# Editing a minibinder against an IS4-like transposase domain

The site on this Actinomycetes transposase IS4-like domain-containing protein posed a problem of mixed chemistry. Its strands and loops set prolines and other hydrophobic residues beside glutamates and exposed backbone groups. Nonpolar surface generally benefits from being covered, whereas charged and polar groups pay a price for losing their water unless they find new partners. A 94-residue helical minibinder had to accommodate both kinds of surface.

Target sequence: MLVIADRGFYRFRLWADAAATGADLLFRMSAGPELPVVEPLPDGSYLSFLLDPRVRGRRSNQKHRGSAVLEEPSGPTVRVIEYEVTNRDGSGDLFCLITTILDPTDAAAAELADAYNQRWGATRSRTGLSS

Starting binder sequence: QSLEEQALEALKELIRAYAKHSPEARKRFREFRRALIKIAAKYQSPITKAMIRLLNEIFGFLKGGNDPDHDEIIALMEKLRELLEKLIEEKEQQ

All structures and binding effects described here were computed, and none was tested by experiment. The starting binder faced the target with helices 2 and 3. Each mutant was made from the running best, initially the starting design, and compared with it.

1. R34D, in helix 2, gave a predicted loss. The binder's arginine had lain against target E84 and formed a salt bridge with it, while aspartate kept no lasting contact. The edit both shortened the side chain and reversed its charge, which probably made it a poor partner for the glutamate.

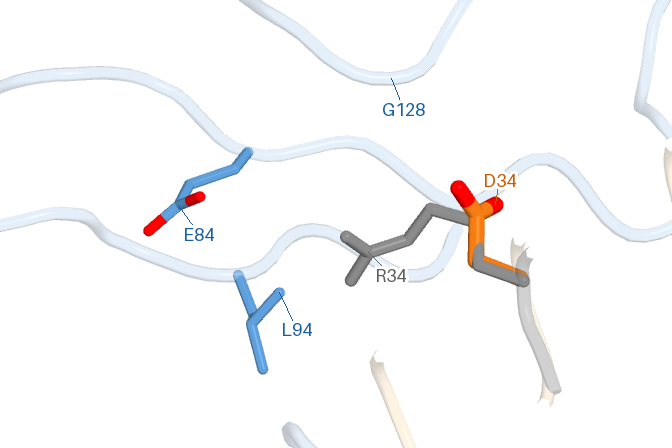
R34D with target E84, L94 and G128, showing the old side chain in gray, the new one in orange and target residues in blue. Here and below, any dashes link polar atoms that lie close in one sampled model; the text counts only contacts that most of the models share.

2. N56V, in helix 3, produced a large predicted loss. Asparagine had rested on target V37 and hydrogen-bonded to its backbone. The mutant could not be placed reliably on the target, so the cause was uncertain. Valine branches close to the backbone and may have fitted this helical position badly while offering nothing in place of the hydrogen bond.

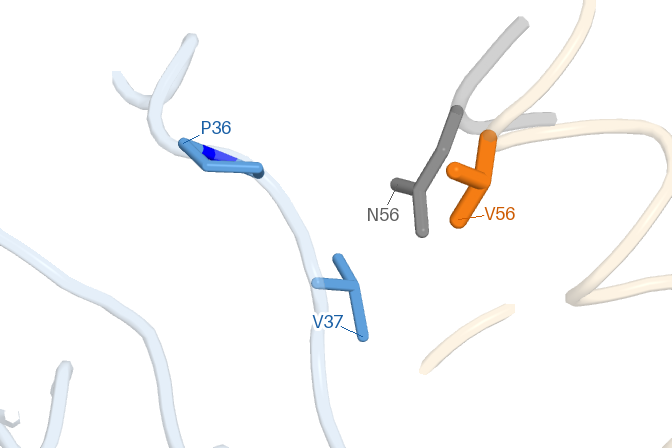
N56V beside target P36 and V37.

3. N66Q, in a binder loop, left predicted binding about the same. Asparagine had made no persistent contact, and glutamine, one methylene longer, only grazed target K63. So marginal a contact apparently added little.

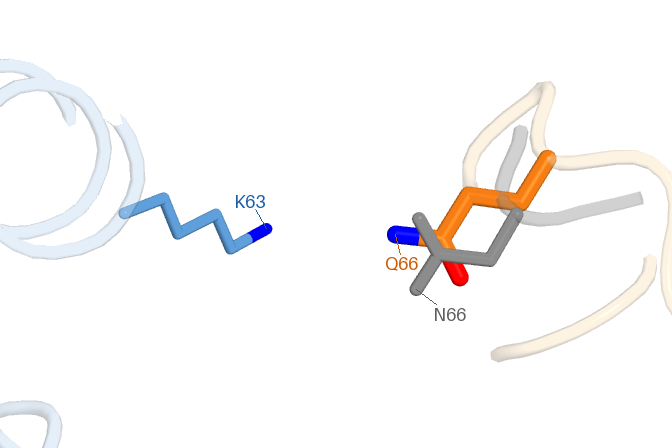
N66Q with target K63.

4. R30N, in helix 2, led to a predicted loss. Arginine had leaned on target E34, whereas the shorter, neutral asparagine had no regular partner. No salt bridge had been modeled here, but arginine's reach and its positive charge near an acidic residue may both have helped.

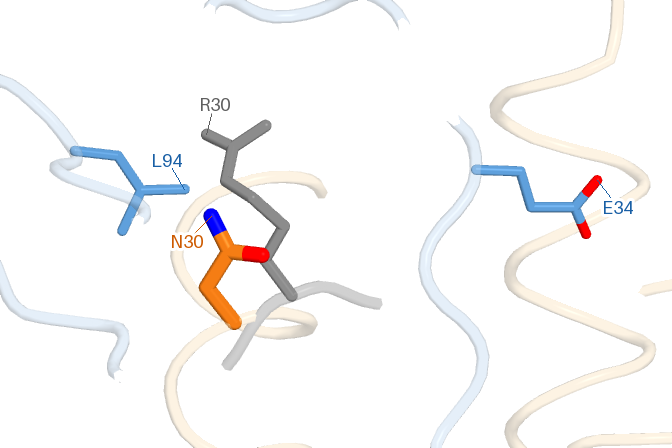
R30N with target E34 and L94.

5. With N66W, in the loop, the prediction was essentially unchanged. Tryptophan settled against target K63, giving the position a contact that asparagine had lacked. Aromatic rings can lie along the hydrocarbon part of a lysine, but this contact may have been too exposed to matter.

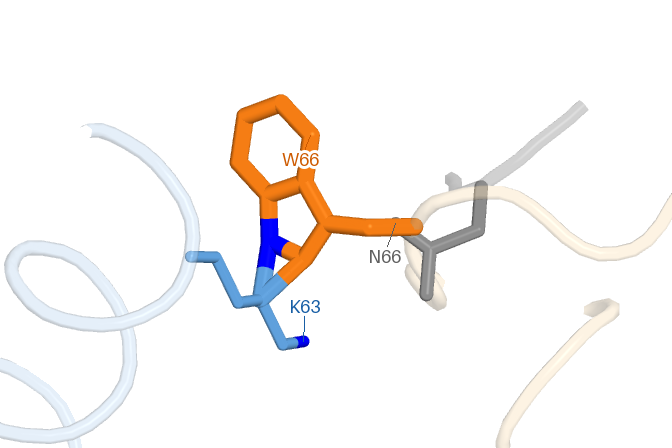
N66W beside target K63.

6. I52E, in helix 3, brought a predicted loss. Isoleucine had covered target V37 and P40, and glutamate retained only P40. Binder I37 and K38 picked up target G44 and binder N56 met target P36, but binder R30 left target E34. The likely cost was placing a carboxylate against a nonpolar patch that could not replace its water.

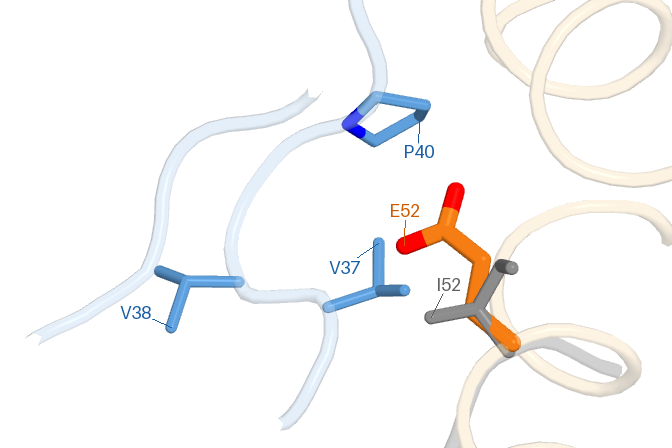
I52E with target V37, V38 and P40.

7. For R34E, in helix 2, the result was a predicted loss. The salt bridge to target E84 disappeared, and the glutamate lay against target G128 instead. Binder N56 gained target P36, while binder R30 lost target E34. Since both acidic replacements fared worse, charge seemed a better explanation than the shortness of aspartate alone.

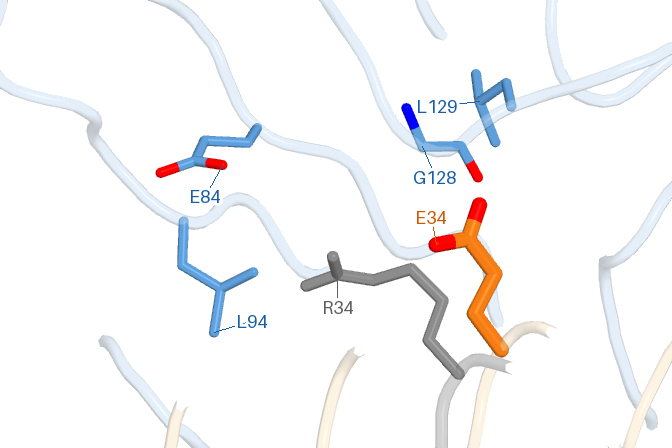
R34E with target E84, L94, G128 and L129.

8. I37V, in helix 2, made no appreciable difference to predicted binding. The binder's valine kept isoleucine's contacts with target V37 and Y46 and added P40 and G44. Binder R33 reached target V37 but lost its hydrogen bond to target Y46, binder R30 left target E34, and binder E31 approached the like-charged target E84. These shifts may have canceled out.

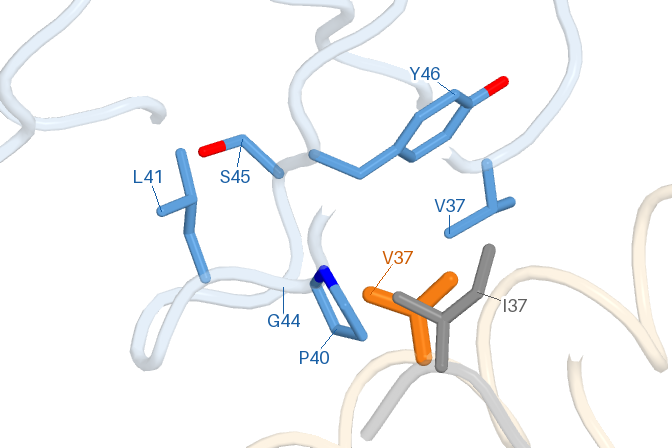
I37V among target V37, P40, G44 and Y46.

9. A41G, in helix 2, produced a large predicted gain and became the running best. Alanine had pressed against target P40 and L41, whereas glycine only brushed those residues and P42. The contacts alone did not explain the gain. Glycine usually destabilizes a helix, but removing the methyl group may have relieved crowding where the two proteins came close.

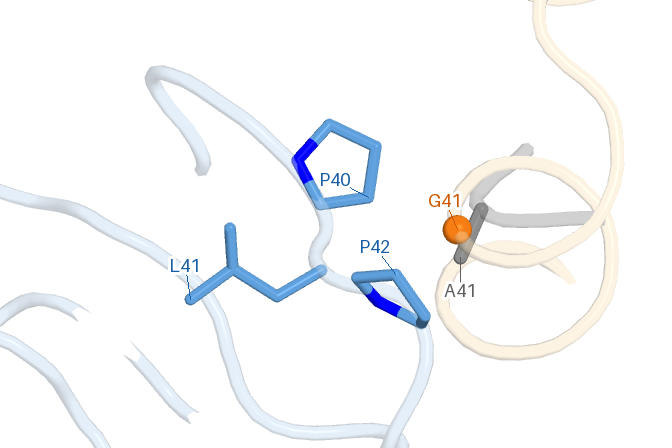
A41G facing target P40, L41 and P42.

10. E4H, in helix 1, was predicted to be neutral relative to the A41G running best. Neither glutamate nor histidine engaged the target consistently. A salt bridge appeared elsewhere, between binder R26 and target E34, without evident benefit, and the edit was not kept.

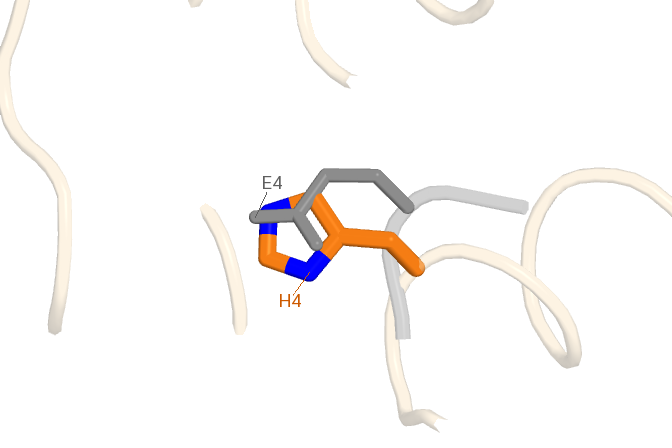
E4H, with no target residue near enough to be drawn.

11. N56Y, in helix 3, gave a predicted gain, making A41G/N56Y the running best. Tyrosine gave up asparagine's hydrogen bond to the target V37 backbone and lay against target P36 and F49. Binder L55 also met target V37, and new hydrogen bonds joined binder Q44 to the target P40 backbone and the binder G64 backbone to target K63. The original hydrogen bond was therefore replaceable, probably because the ring reached nonpolar surface that valine could not.

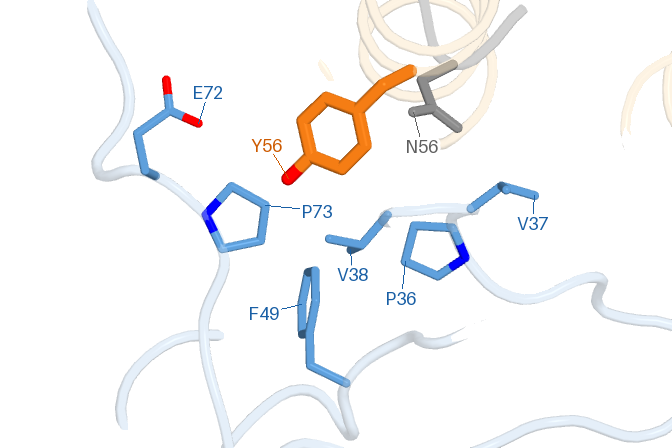
N56Y with target P36, V37, F49 and P73.

12. R33K, in helix 2, resulted in a predicted loss. Lysine preserved the hydrogen bonds to target Y46 and the L35 backbone and rested on target V37 and Y46, but lost arginine's salt bridge to E82 and contact with E34. Binder R30 and Q44 also lost contacts, while binder R26 and K42 gained polar ones. Positive charge alone seemed insufficient, perhaps because arginine's broad guanidinium group could serve more partners at once.

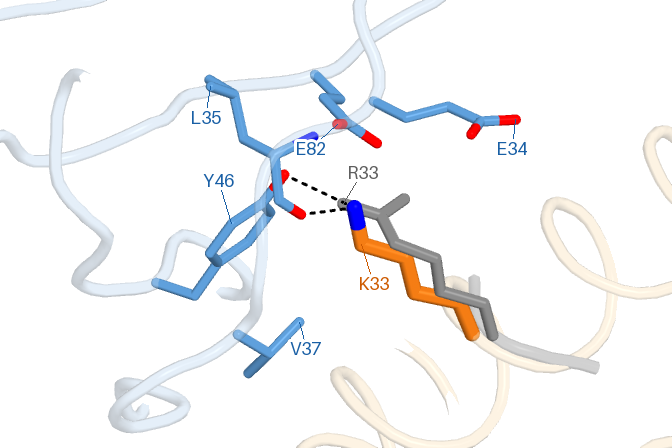
R33K with target E34, L35, V37, Y46 and E82.

13. K63E, in helix 3, yielded neither a predicted gain nor a loss. The binder's lysine had only skimmed target P33 and E34, while glutamate contacted target L51 and formed a salt bridge with target R56. Binder F59 shifted from target E34 and L35 to F49 and P73, and binder Q44 lost its hydrogen bond. The rearrangement may have offset the new charge pair.

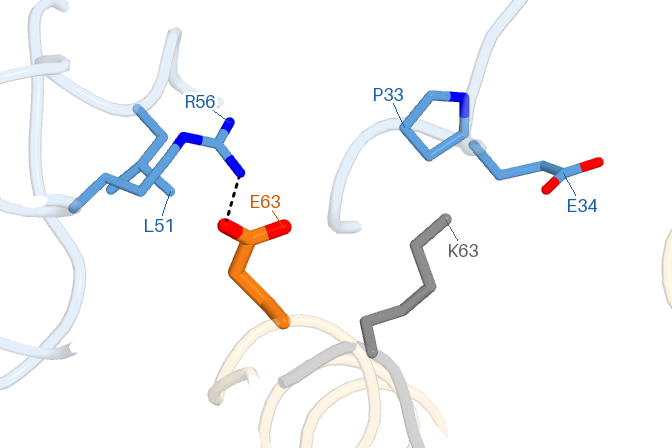
Binder K63E with target P33, E34, L51 and R56.

14. N66Q, now made in the loop of A41G/N56Y, had little predicted effect. In this background asparagine sat against target L70, and glutamine made only glancing contact with target K63 and L70. As in the earlier mutants at this position, the side chain appeared to contribute little.

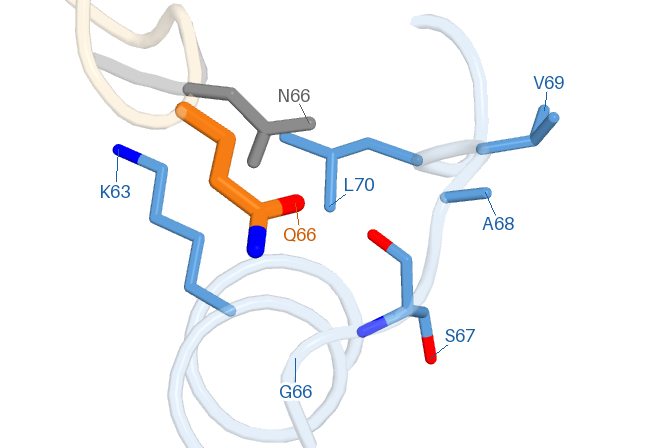
N66Q with target K63, S67, A68 and L70.

15. A40W, in helix 2, caused a large predicted loss. Alanine had fitted against target P40, and no dependable binding arrangement emerged for the mutant. The bulky indole probably had no room there, a reading consistent with the benefit of shrinking neighboring binder position 41.

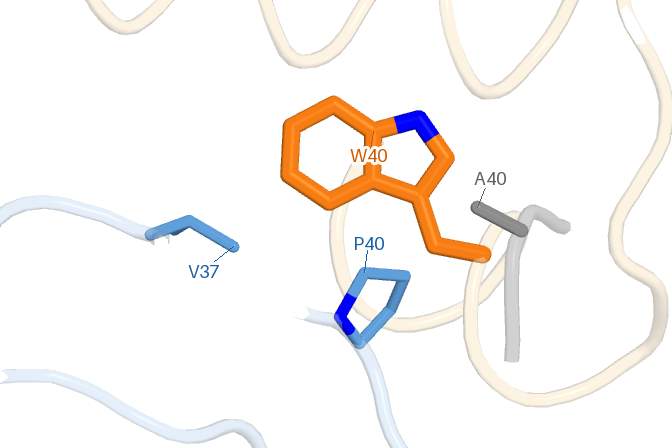
A40W beside target V37 and P40.

16. After K63F, in helix 3, predicted binding stayed roughly level. Lysine's faint contacts with target P33 and E34 vanished, and phenylalanine found no stable partner. The backbone hydrogen bond to target K63 passed from binder G64 to G65, and binder N66 bonded to target R59, while binder Q44 and I52 each lost a contact. Binder position 63 thus appeared to tolerate quite different chemistries.

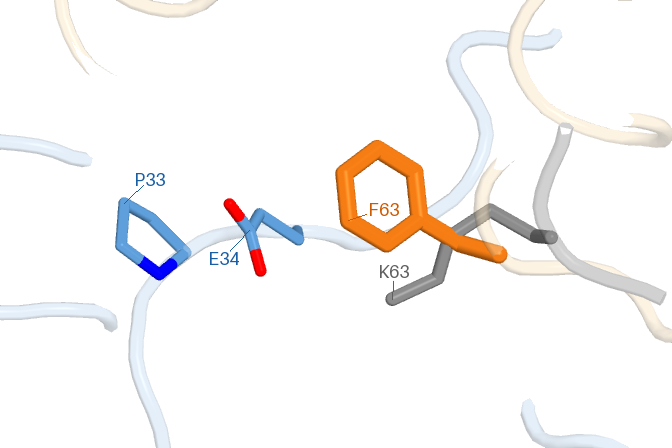
Binder K63F with target P33 and E34.

17. G64S, in the loop after helix 3, came out as a predicted loss. Both residues made the same backbone hydrogen bond to target K63, so the contacts offered no explanation. Glycine may have allowed a backbone turn that was less comfortable for serine.

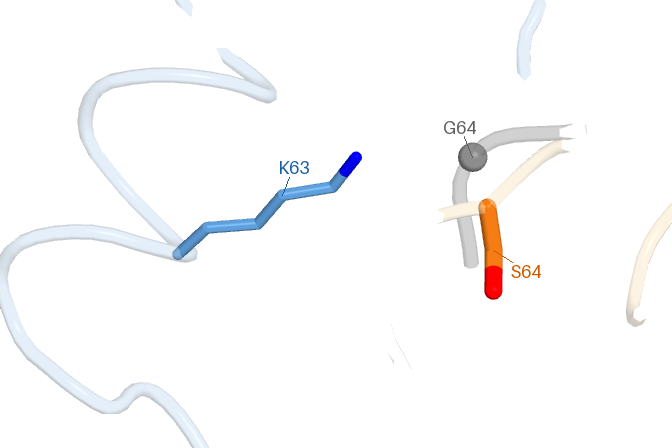
G64S with target K63.

18. F59N, in helix 3, led to a large predicted loss. Phenylalanine had spread across target E34, L35 and P36, whereas asparagine offered a hydrogen bond to the E34 backbone. Binder K63 moved onto target E34, but binder R30, Q44 and G64 lost contacts. A small polar group apparently could not replace the ring's broad coverage of this target loop.

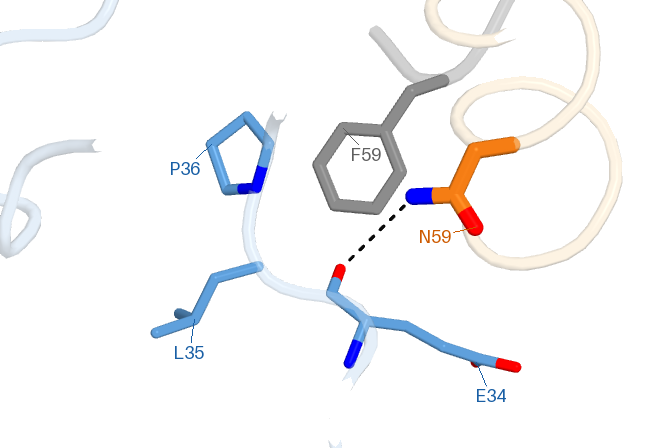
F59N with target E34, L35 and P36.

The best design overall was A41G/N56Y, which showed a large predicted gain over the start and had a confidently modeled interface.

Final binder sequence: QSLEEQALEALKELIRAYAKHSPEARKRFREFRRALIKIAGKYQSPITKAMIRLLYEIFGFLKGGNDPDHDEIIALMEKLRELLEKLIEEKEQQ

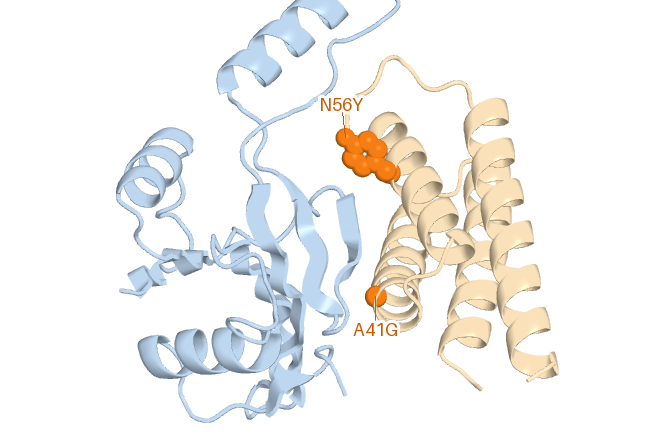
The final complex, with the target in pale blue, the binder in pale orange and the side chains changed by A41G/N56Y as orange spheres.

For this target, the predictions favored a binder that covered the nonpolar surface with hydrophobic side chains and met the glutamates with arginines. On helix 3, that meant aromatic rings at positions 56 and 59, with tyrosine over target P36 and F49 and phenylalanine along target E34 to P36. Aliphatic residues at binder positions 37 and 52 covered target V37, P40 and Y46, and either isoleucine or valine served at 37. On helix 2, binder R30, R33 and R34 faced target E34, E82 and E84, respectively.

The predictions also favored very small residues opposite target P40 and L41, with alanine at binder position 40 and glycine at 41, as well as glycine at loop position 64. Binder positions 4, 63 and 66 were indifferent to the edits tried. The binder changes to avoid were bulk at 40, acidic residues at 34 or 52, valine at 56, serine at 64, a small polar residue at 59, and shorter substitutes for the arginines, including even lysine at 33.